# An antibody Fv against a PadR-family regulator

The starting design was an antibody Fv, modelled against an acidic face of a transcription regulator, a PadR N-terminal domain-containing protein. None of these binders was made or assayed, so every structure and binding effect is a prediction.

Target: MATSTQMLKGILDGCLLAVIARGETYGYEMIEKLEQYGFHMISEGSIYPVLMRMQKDGLVTTVTKASPSGPKRKYYSITELGTERLEDFEEKWNDLSKAVNTLFHKQ

Starting design: VH: EVQLVESGGGLVQPGGSLRLSCAASGFTSNRPWMHWVRQAPGKGLEWVASIKPRLGLISYADSVKGRFTISADTSKNTAYLQMNSLRAEDTAVYYCARSEFVREYIGGKLKRVLKPYWGQGTLVTVSS VL: DIQMTQSPSSLSASVGDRVTITCRASQSIFIELAWYQQKPGKAPKLLIYSASSLQSGVPSRFSGSRSGTDFTLTISSLQPEDFATYYCQQYFILTWTFGQGTKVEIK

Modelled complex:
């Protein structure tokens, strides 16, 4: 439990950037999209600090407007800097996952 | 030395088509943002289109949506702008631009920042 | 879209004057702001990127600064070769936008 939560915290910003890069979206919708990919134990309380940090760092931008489900929401879009951060994350993740998988096959 | 070279400009009749090319060389990254920007005679700068090929992100100015198509061939480090249904108001110098990470010493630390690079432009004239 | 409001649209100045040109972004663009100089018949020349980083080969009399969404280009002591049109540009999001330009003329 703690190990899974710690691992998620280490990759959550990359995962959120990936979801945002696929199209403009808002917090609750991001959670739904991540759950469709098999992520669990994600809440608005866990993503909003990350979203705020990413906005402060210039990785995402926001606009408030009506949503398909009715109420106004803060929509997030990826920036050029955000796309560079996302691509760097994907490269680093590919390298890490390859190294870990190689270690597991060392038998 | 980094370089962006536009080509394919020329004279075309209204309703006609042109394809512009932008060849990039000397850049260290293979993860480009490529952009087209135009400037009509005596006017300011107007963004036209952008592409991030690796992520499949594309955007167009409202003035060209449905008529222009941006594309890229990453193996050739080349971006393209297919311009169809051309109008007199599309007459402009068309510049290719690219956003690239560069490393800079800021506050004693080596940081990666985005920097825009520009070509010299190619003229498109739409006239009957 | 992000609007870039540049002012003034033109100014007259003498050699040696301090010149200040401003741009205001309609929303946060982080530091992703560039300043260009353009002379008739020439491509725009990059002066400043990342709001305050001086492009190689550009004289140190040019400087850029940021306060929130307000950006400033300063020429500390105007030279004869500085009479040109200046543009600001945000490159924070995919839909690039430019200021309307500032023509700097000799008094």
């Amino acid at each position: 439990m703690a190990t899974s939560t710690q691992m998620l915290k280490g990759i959550l910003d990359g995962c959120l950037l990936a979801v945002i890069a696929r199209g403009e979206t808002y917090g609750y919708e991001m959670i739904e999209k991540l759950e469709q990919y098999g992520f669990h134990m994600i809440s608005e309380g866990s993503i909003y600090p990350v979203l705020m940090r990413m906005q402060k760092d210039g990785l995402v931008t926001t606009v408030t407007k009506a949503s398909p489900s009715g109420p106004k929401r803060k929509y997030y879009s990826i920036t050029e800097l955000g796309t560079e951060r996302l691509e760097d994350f994907e490269e680093k993740w590919n390298d890490l996952s390859k190294a870990v998988n190689t270690l597991f096959h060392k038998q | 030395e980094v370089q962006l070279v536009e080509s394919g400009g020329g004279l075309v009749q209204p309703g006609g088509s042109l394809r512009l090319s932008c060849a990039a060389s000397g850049f260290t990254s293979n993860r480009p943002w490529m952009h087209w920007v135009r400037q009509a005679p005596g006017k300011g700068l107007e963004w036209v289109a952008s592409i991030k090929p690796r992520l499949g992100l594309i955007s167009y100015a409202d003035s060209v949506k449905g008529r222009f198509t941006i594309s890229a061939d990453t193996s050739k480090n080349t971006a393209y702008l297919q311009m169809n249904s051309l109008r007199a108001e599309d007459t402009a110098v068309y510049y290719c631009a690219r956003s690239e990470f560069v490393r800079e010493y800021i506050g004693g630390k080596l940081k990666r920042v985005l920097k825009p690079y520009w070509g010299q432009g190619t003229l498109v004239t739409v006239s009957s | 879209d992000i609007q870039m409001t540049q002012s003034p649209s033109s100014l007259s100045a003498s050699v040696g004057d301090r010149v200040t040109i401003t741009c205001r972004a309609s929303q946060s663009i982080f530091i992703e702001l560039a300043w260009y100089q353009q002379k008739p018949g020439k491509a725009p020349k990059l002066l400043i990127y990342s709001a305050s980083s001086l492009q190689s080969g550009v004289p140190s009399r040019f400087s850029g600064s940021r306060s929130g969404t307000d950006f400033t280009l300063t020429i500390s002591s105007l030279q004869p070769e500085d009479f040109a049109t200046y543009y600001c540009q945000q490159y924070f999001i995919l839909t690039w936008t430019f200021g309307q330009g500032t023509k700097v003329e000799i008094k």

Numbering runs sequentially along each chain, and residues without a VH or VL label are the target's.

VH lay along the helix spanning E80 to E91. VH R31, K52 and R54 formed salt bridges with its glutamates, while VH L55 rested against T83, L86 and E87. E80 accepted hydrogen bonds from VH H35, VH S99 and VL W96. Alongside, VL F30 and F92 covered the region around the G58 loop.

A script chose the edits, building each candidate on the current lead.

## 1. VH K52E/R112H

This pair of edits gave a much poorer predicted binder. VH K52, in CDR-H2, had bridged E84 and E87, whereas VH R112, in CDR-H3, only grazed D88. The candidate had no reliable pose. A glutamate facing two others would probably be repelled, though the histidine may also have contributed.

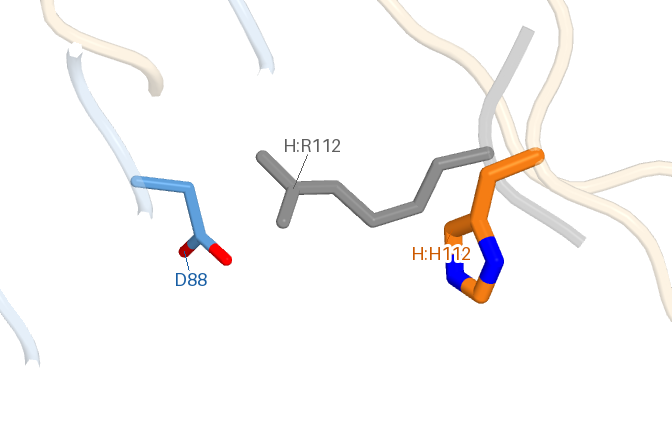
VH R112H is shown near target D88, overlaid on the earlier design's pose, with the old side chain gray, the new one orange and target residues blue. These views use one predicted model apiece and draw its polar contacts as dashes; the text follows the consensus of the predictions, so the two can differ.

## 2. VH S99D/VL F92P

Here the result was a far poorer predicted binder, with no dependable placement. VH S99 had hydrogen-bonded to E80, and aspartate would put like charges together. VL F92, in CDR-L3, had lain against G58, T61 and T79 and made a backbone hydrogen bond with E80. Proline lacks both the aromatic ring and a backbone NH, so either edit could have been costly.

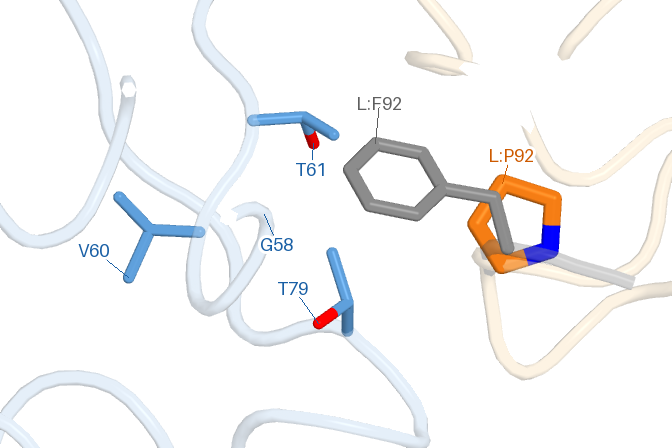
VL F92P is shown with target G58, V60, T61 and T79.

## 3. VH S99T/VL F30L

This candidate was about as good a predicted binder as the current lead, and was not kept. VH T99 preserved the hydroxyl and its bond to E80. In CDR-L1, VL L30 only brushed D57 and G58, where phenylalanine had covered both and L81. VH K52 gained contact with T83, perhaps offsetting that loss.

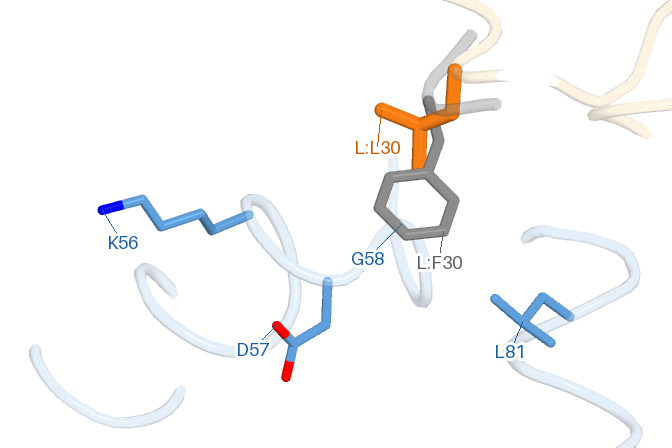
VL F30L is shown with target K56, D57, G58 and L81.

## 4. VH R112Y/VL F30D

A much poorer predicted binder came from these edits. The model could not place it with confidence. Aspartate at VL 30 would bring negative charge beside D57, while tyrosine at VH 112 removed a positive charge near D88. Both plausibly suited this acidic surface badly.

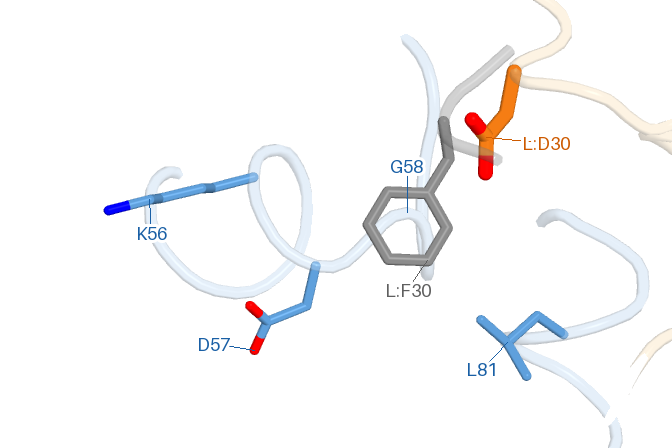
VL F30D is shown with target K56, D57, G58 and L81.

## 5. VH R31F/R54Y/VL F92V/W96Y

Together, these made a far poorer predicted binder. VH R31, in CDR-H1, had paired with E91, and VH R54 with E87 and E90; aromatic replacements cannot form those salt bridges. The VL edits shrank the side chain over G58 and changed a hydrogen-bond donor to E80. No trustworthy pose emerged, and no single edit could be blamed.

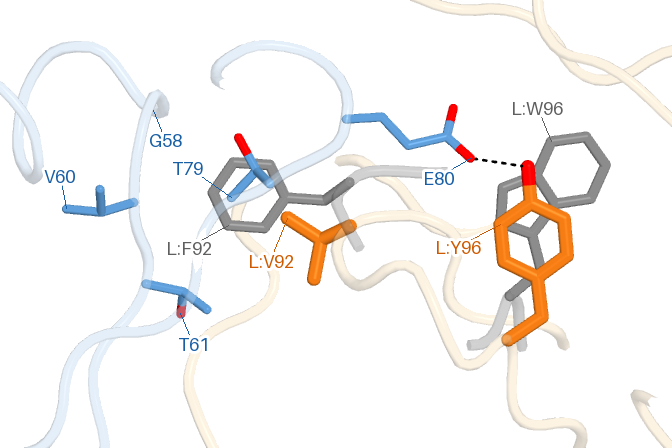
VL F92V/W96Y is shown with target G58, V60, T61, T79 and E80.

## 6. VH R31E/L55I/L114S/VL I93V

The candidate was a poorer predicted binder, and its pose was uncertain. VH R31E reversed the charge facing E91, and VH L114S shortened a side chain that had rested on E80 and L81. The other edits were chemically milder, reshaping VH L55 against the helix and trimming the peripheral VL I93. Their separate effects were unresolved.

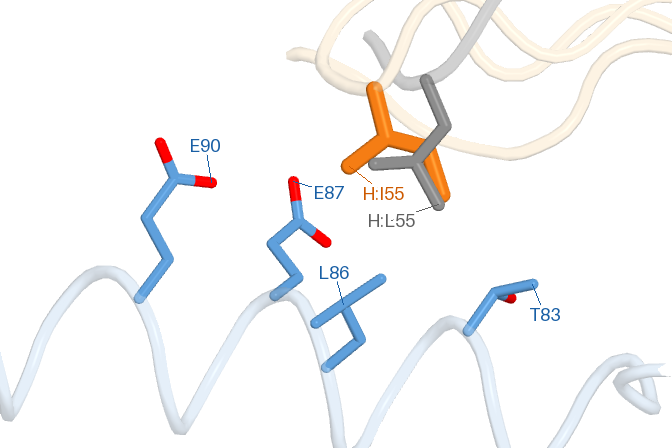
VH L55I is shown with target T83, L86, E87 and E90.

## 7. VH L57H/L114M

Replacing these leucines produced a much poorer predicted binder, without a settled pose. VH L57 had only skimmed A21 and T83, while VH L114 sat against E80 and L81. Histidine is more polar and methionine more flexible, but the earlier contacts did not explain so large a drop.

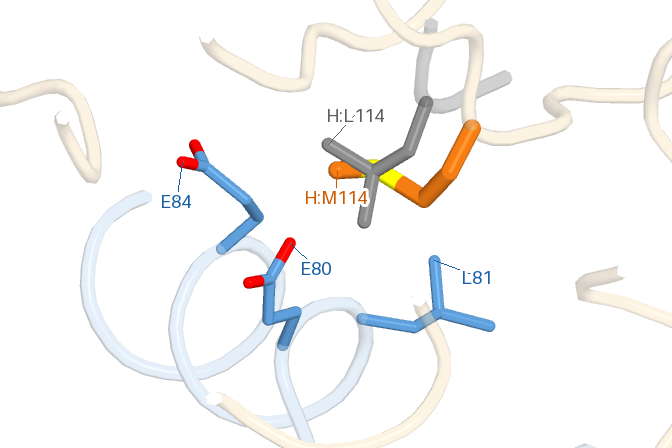
VH L114M is shown with target E80, L81 and E84.

## 8. VH L55Q

This edit alone made a far poorer predicted binder. The CDR-H2 leucine had nestled against T83, L86 and E87, and with glutamine no convincing pose remained. The likely reason was that a polar amide suited this small nonpolar patch badly.

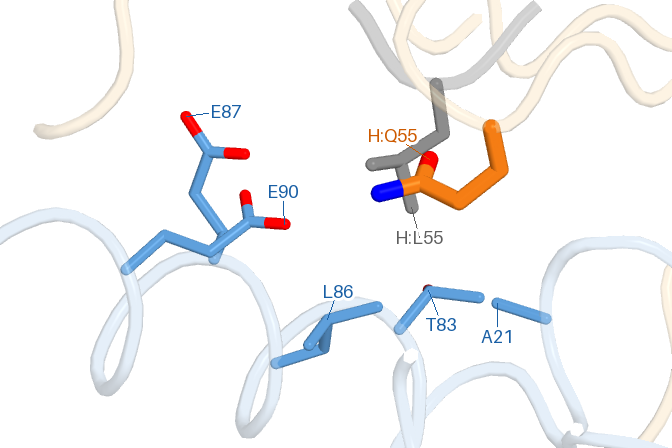
VH L55Q is shown with target A21, T83, L86, E87 and E90.

## 9. VH F101P

Proline here gave a better predicted binder, which became the current lead. In CDR-H3, phenylalanine had contacted L81 and E84, whereas proline kept only E84. VH R31 gained a salt bridge with E87, and VH L55 lost its contact with L86. A small shift of the loop may have helped, though the local contacts did not account for the gain.

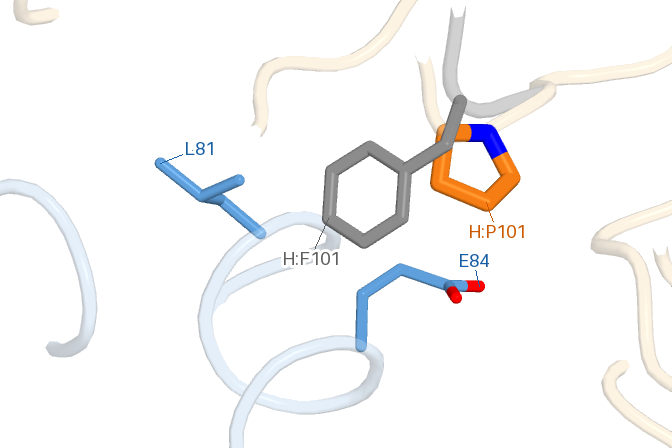
VH F101P is shown with target L81 and E84.

## 10. VH L114Y/P116A

The pair yielded a better predicted binder and was carried forward. VH Y114 lay against E80 and E84, giving up the leucine's contact with L81. VH 116 made no lasting target contact before or after.

Nearby, VH R112 now leaned on E84 and formed a backbone hydrogen bond to R85, and VH L55 regained L86. The VH R31 bridge to E87, the VH S99 bond to E80 and the VH P101 packing on E84 were lost. CDR-H3 seemed to have resettled, through either edit or both.

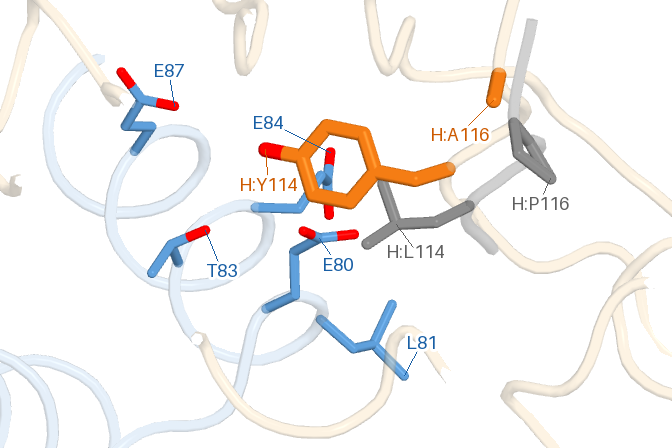
VH L114Y/P116A is shown with target E80, L81, T83, E84 and E87.

## 11. VH P101F/R103K

This candidate was a better predicted binder and took over as the current lead. VH P101 had by now been only grazing E84, and the restored phenylalanine lay against both E80 and E84. VH K103 formed a salt bridge with D88, where arginine had made no stable contact. VH W33 switched its hydrogen bond from T83 to E80, and VH R112 reached L81.

Phenylalanine may have fitted better in the altered loop, but the lysine could equally have driven the gain.

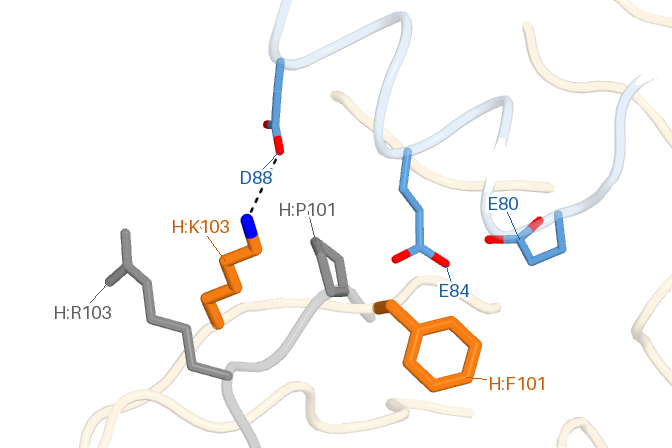
VH P101F/R103K is shown with target E80, E84 and D88.

## 12. VL I93T

The outcome was a poorer predicted binder, so the current lead stood. In CDR-L3, isoleucine had brushed T61, and threonine brushed T61 and E80. Further away, VH W33 swapped its bond from E80 back to T83, and VL F30 lost contact with K56. Such light local contacts offered no clear explanation.

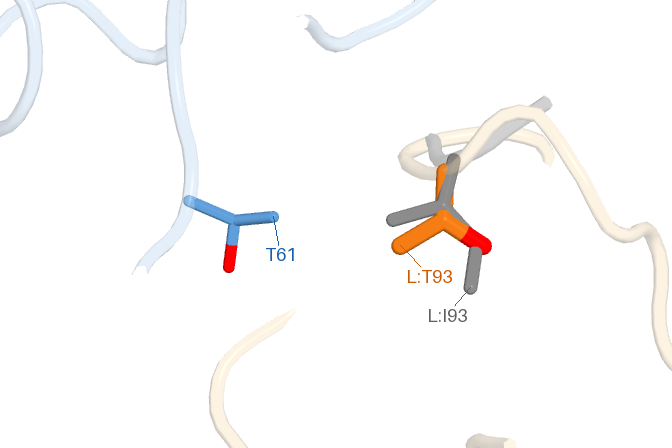
VL I93T is shown with target T61.

## 13. VH S29G/K109E/L110K/VL I93T

These edits gave a better predicted binder, and all were kept. None of the VH positions held a steady target contact, and VL T93 still only grazed T61. Elsewhere, VL F30 gained contact with D57, and VL E32 with L81, despite sitting near the like-charged E84. The salt bridges from VH R54 to E90 and VH K103 to D88 disappeared.

Since VL I93T alone had lowered predicted binding, the VH edits probably helped indirectly, perhaps through loop shape.

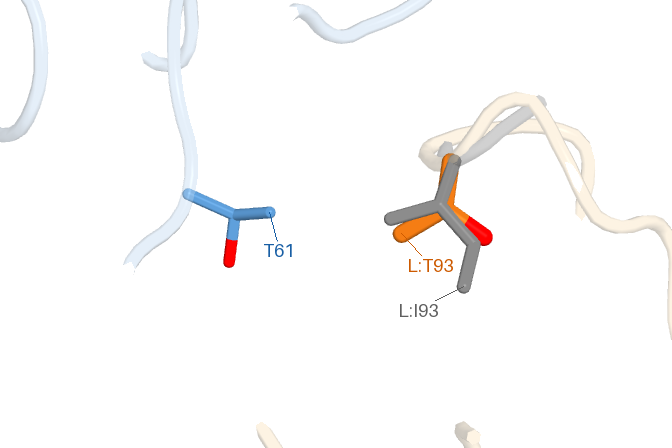
VL I93T is shown with target T61.

## 14. VH R54G/VL F30N

This combination was a much poorer predicted binder and was dropped. VH R54 had lain against E87 and formed a salt bridge with it, whereas glycine merely skimmed E90. VL N30 only brushed G58, where phenylalanine had covered D57 and G58. VH R31 picked up E87 but lost D88. Both edited sites gave up contact, and either could have mattered more.

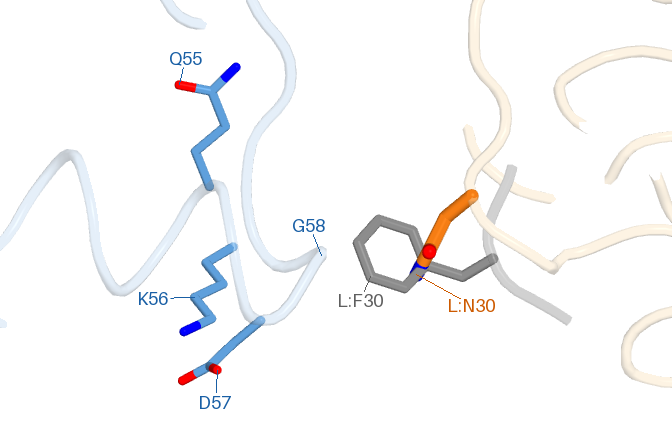
VL F30N is shown with target Q55, K56, D57 and G58.

## What the predictions favor

Candidate 13 was the best overall, a far better predicted binder than the start, with a confidently modelled interface. It carried VH S29G/R103K/K109E/L110K/L114Y/P116A and VL I93T, with VH 101 back to phenylalanine.

Final design: VH: EVQLVESGGGLVQPGGSLRLSCAASGFTGNRPWMHWVRQAPGKGLEWVASIKPRLGLISYADSVKGRFTISADTSKNTAYLQMNSLRAEDTAVYYCARSEFVKEYIGGEKKRVYKAYWGQGTLVTVSS VL: DIQMTQSPSSLSASVGDRVTITCRASQSIFIELAWYQQKPGKAPKLLIYSASSLQSGVPSRFSGSRSGTDFTLTISSLQPEDFATYYCQQYFTLTWTFGQGTKVEIK

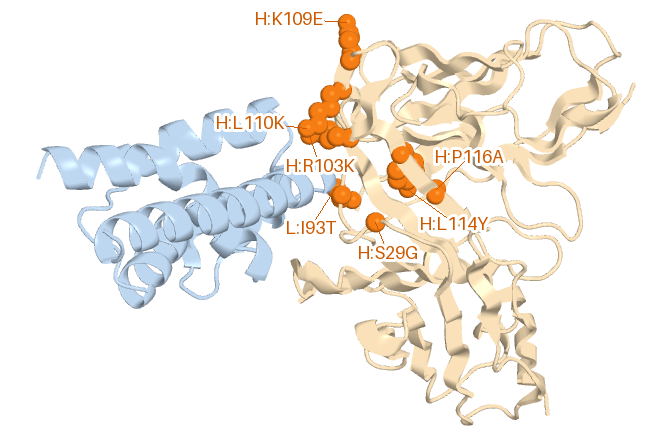
The final complex is shown with the target pale blue, the binder pale orange and side chains differing from the start as orange spheres.

The predictions favor positive side chains along the acidic helix: VH R31 facing D88 and E91, VH K52 and R54 facing E87, and VH R112 facing E84. Between the charges, they favor nonpolar contact, most clearly leucine at VH 55 against T83 and L86. E80 is served by a hydrogen bond from VH W33, the backbone of VL F92 and the ring of VH F101, although proline also suited that last position in an earlier loop. Around G58, they favor hydrophobic bulk at VL 30 and 92, with leucine apparently tolerated at VL 30.

The clearest thing to avoid is a polar replacement such as glutamine at VH 55. Removing the helix-facing positive charges, placing acids opposite target carboxylates and shrinking VL F92 also accompanied poorer predicted binding, though only in combination with other edits.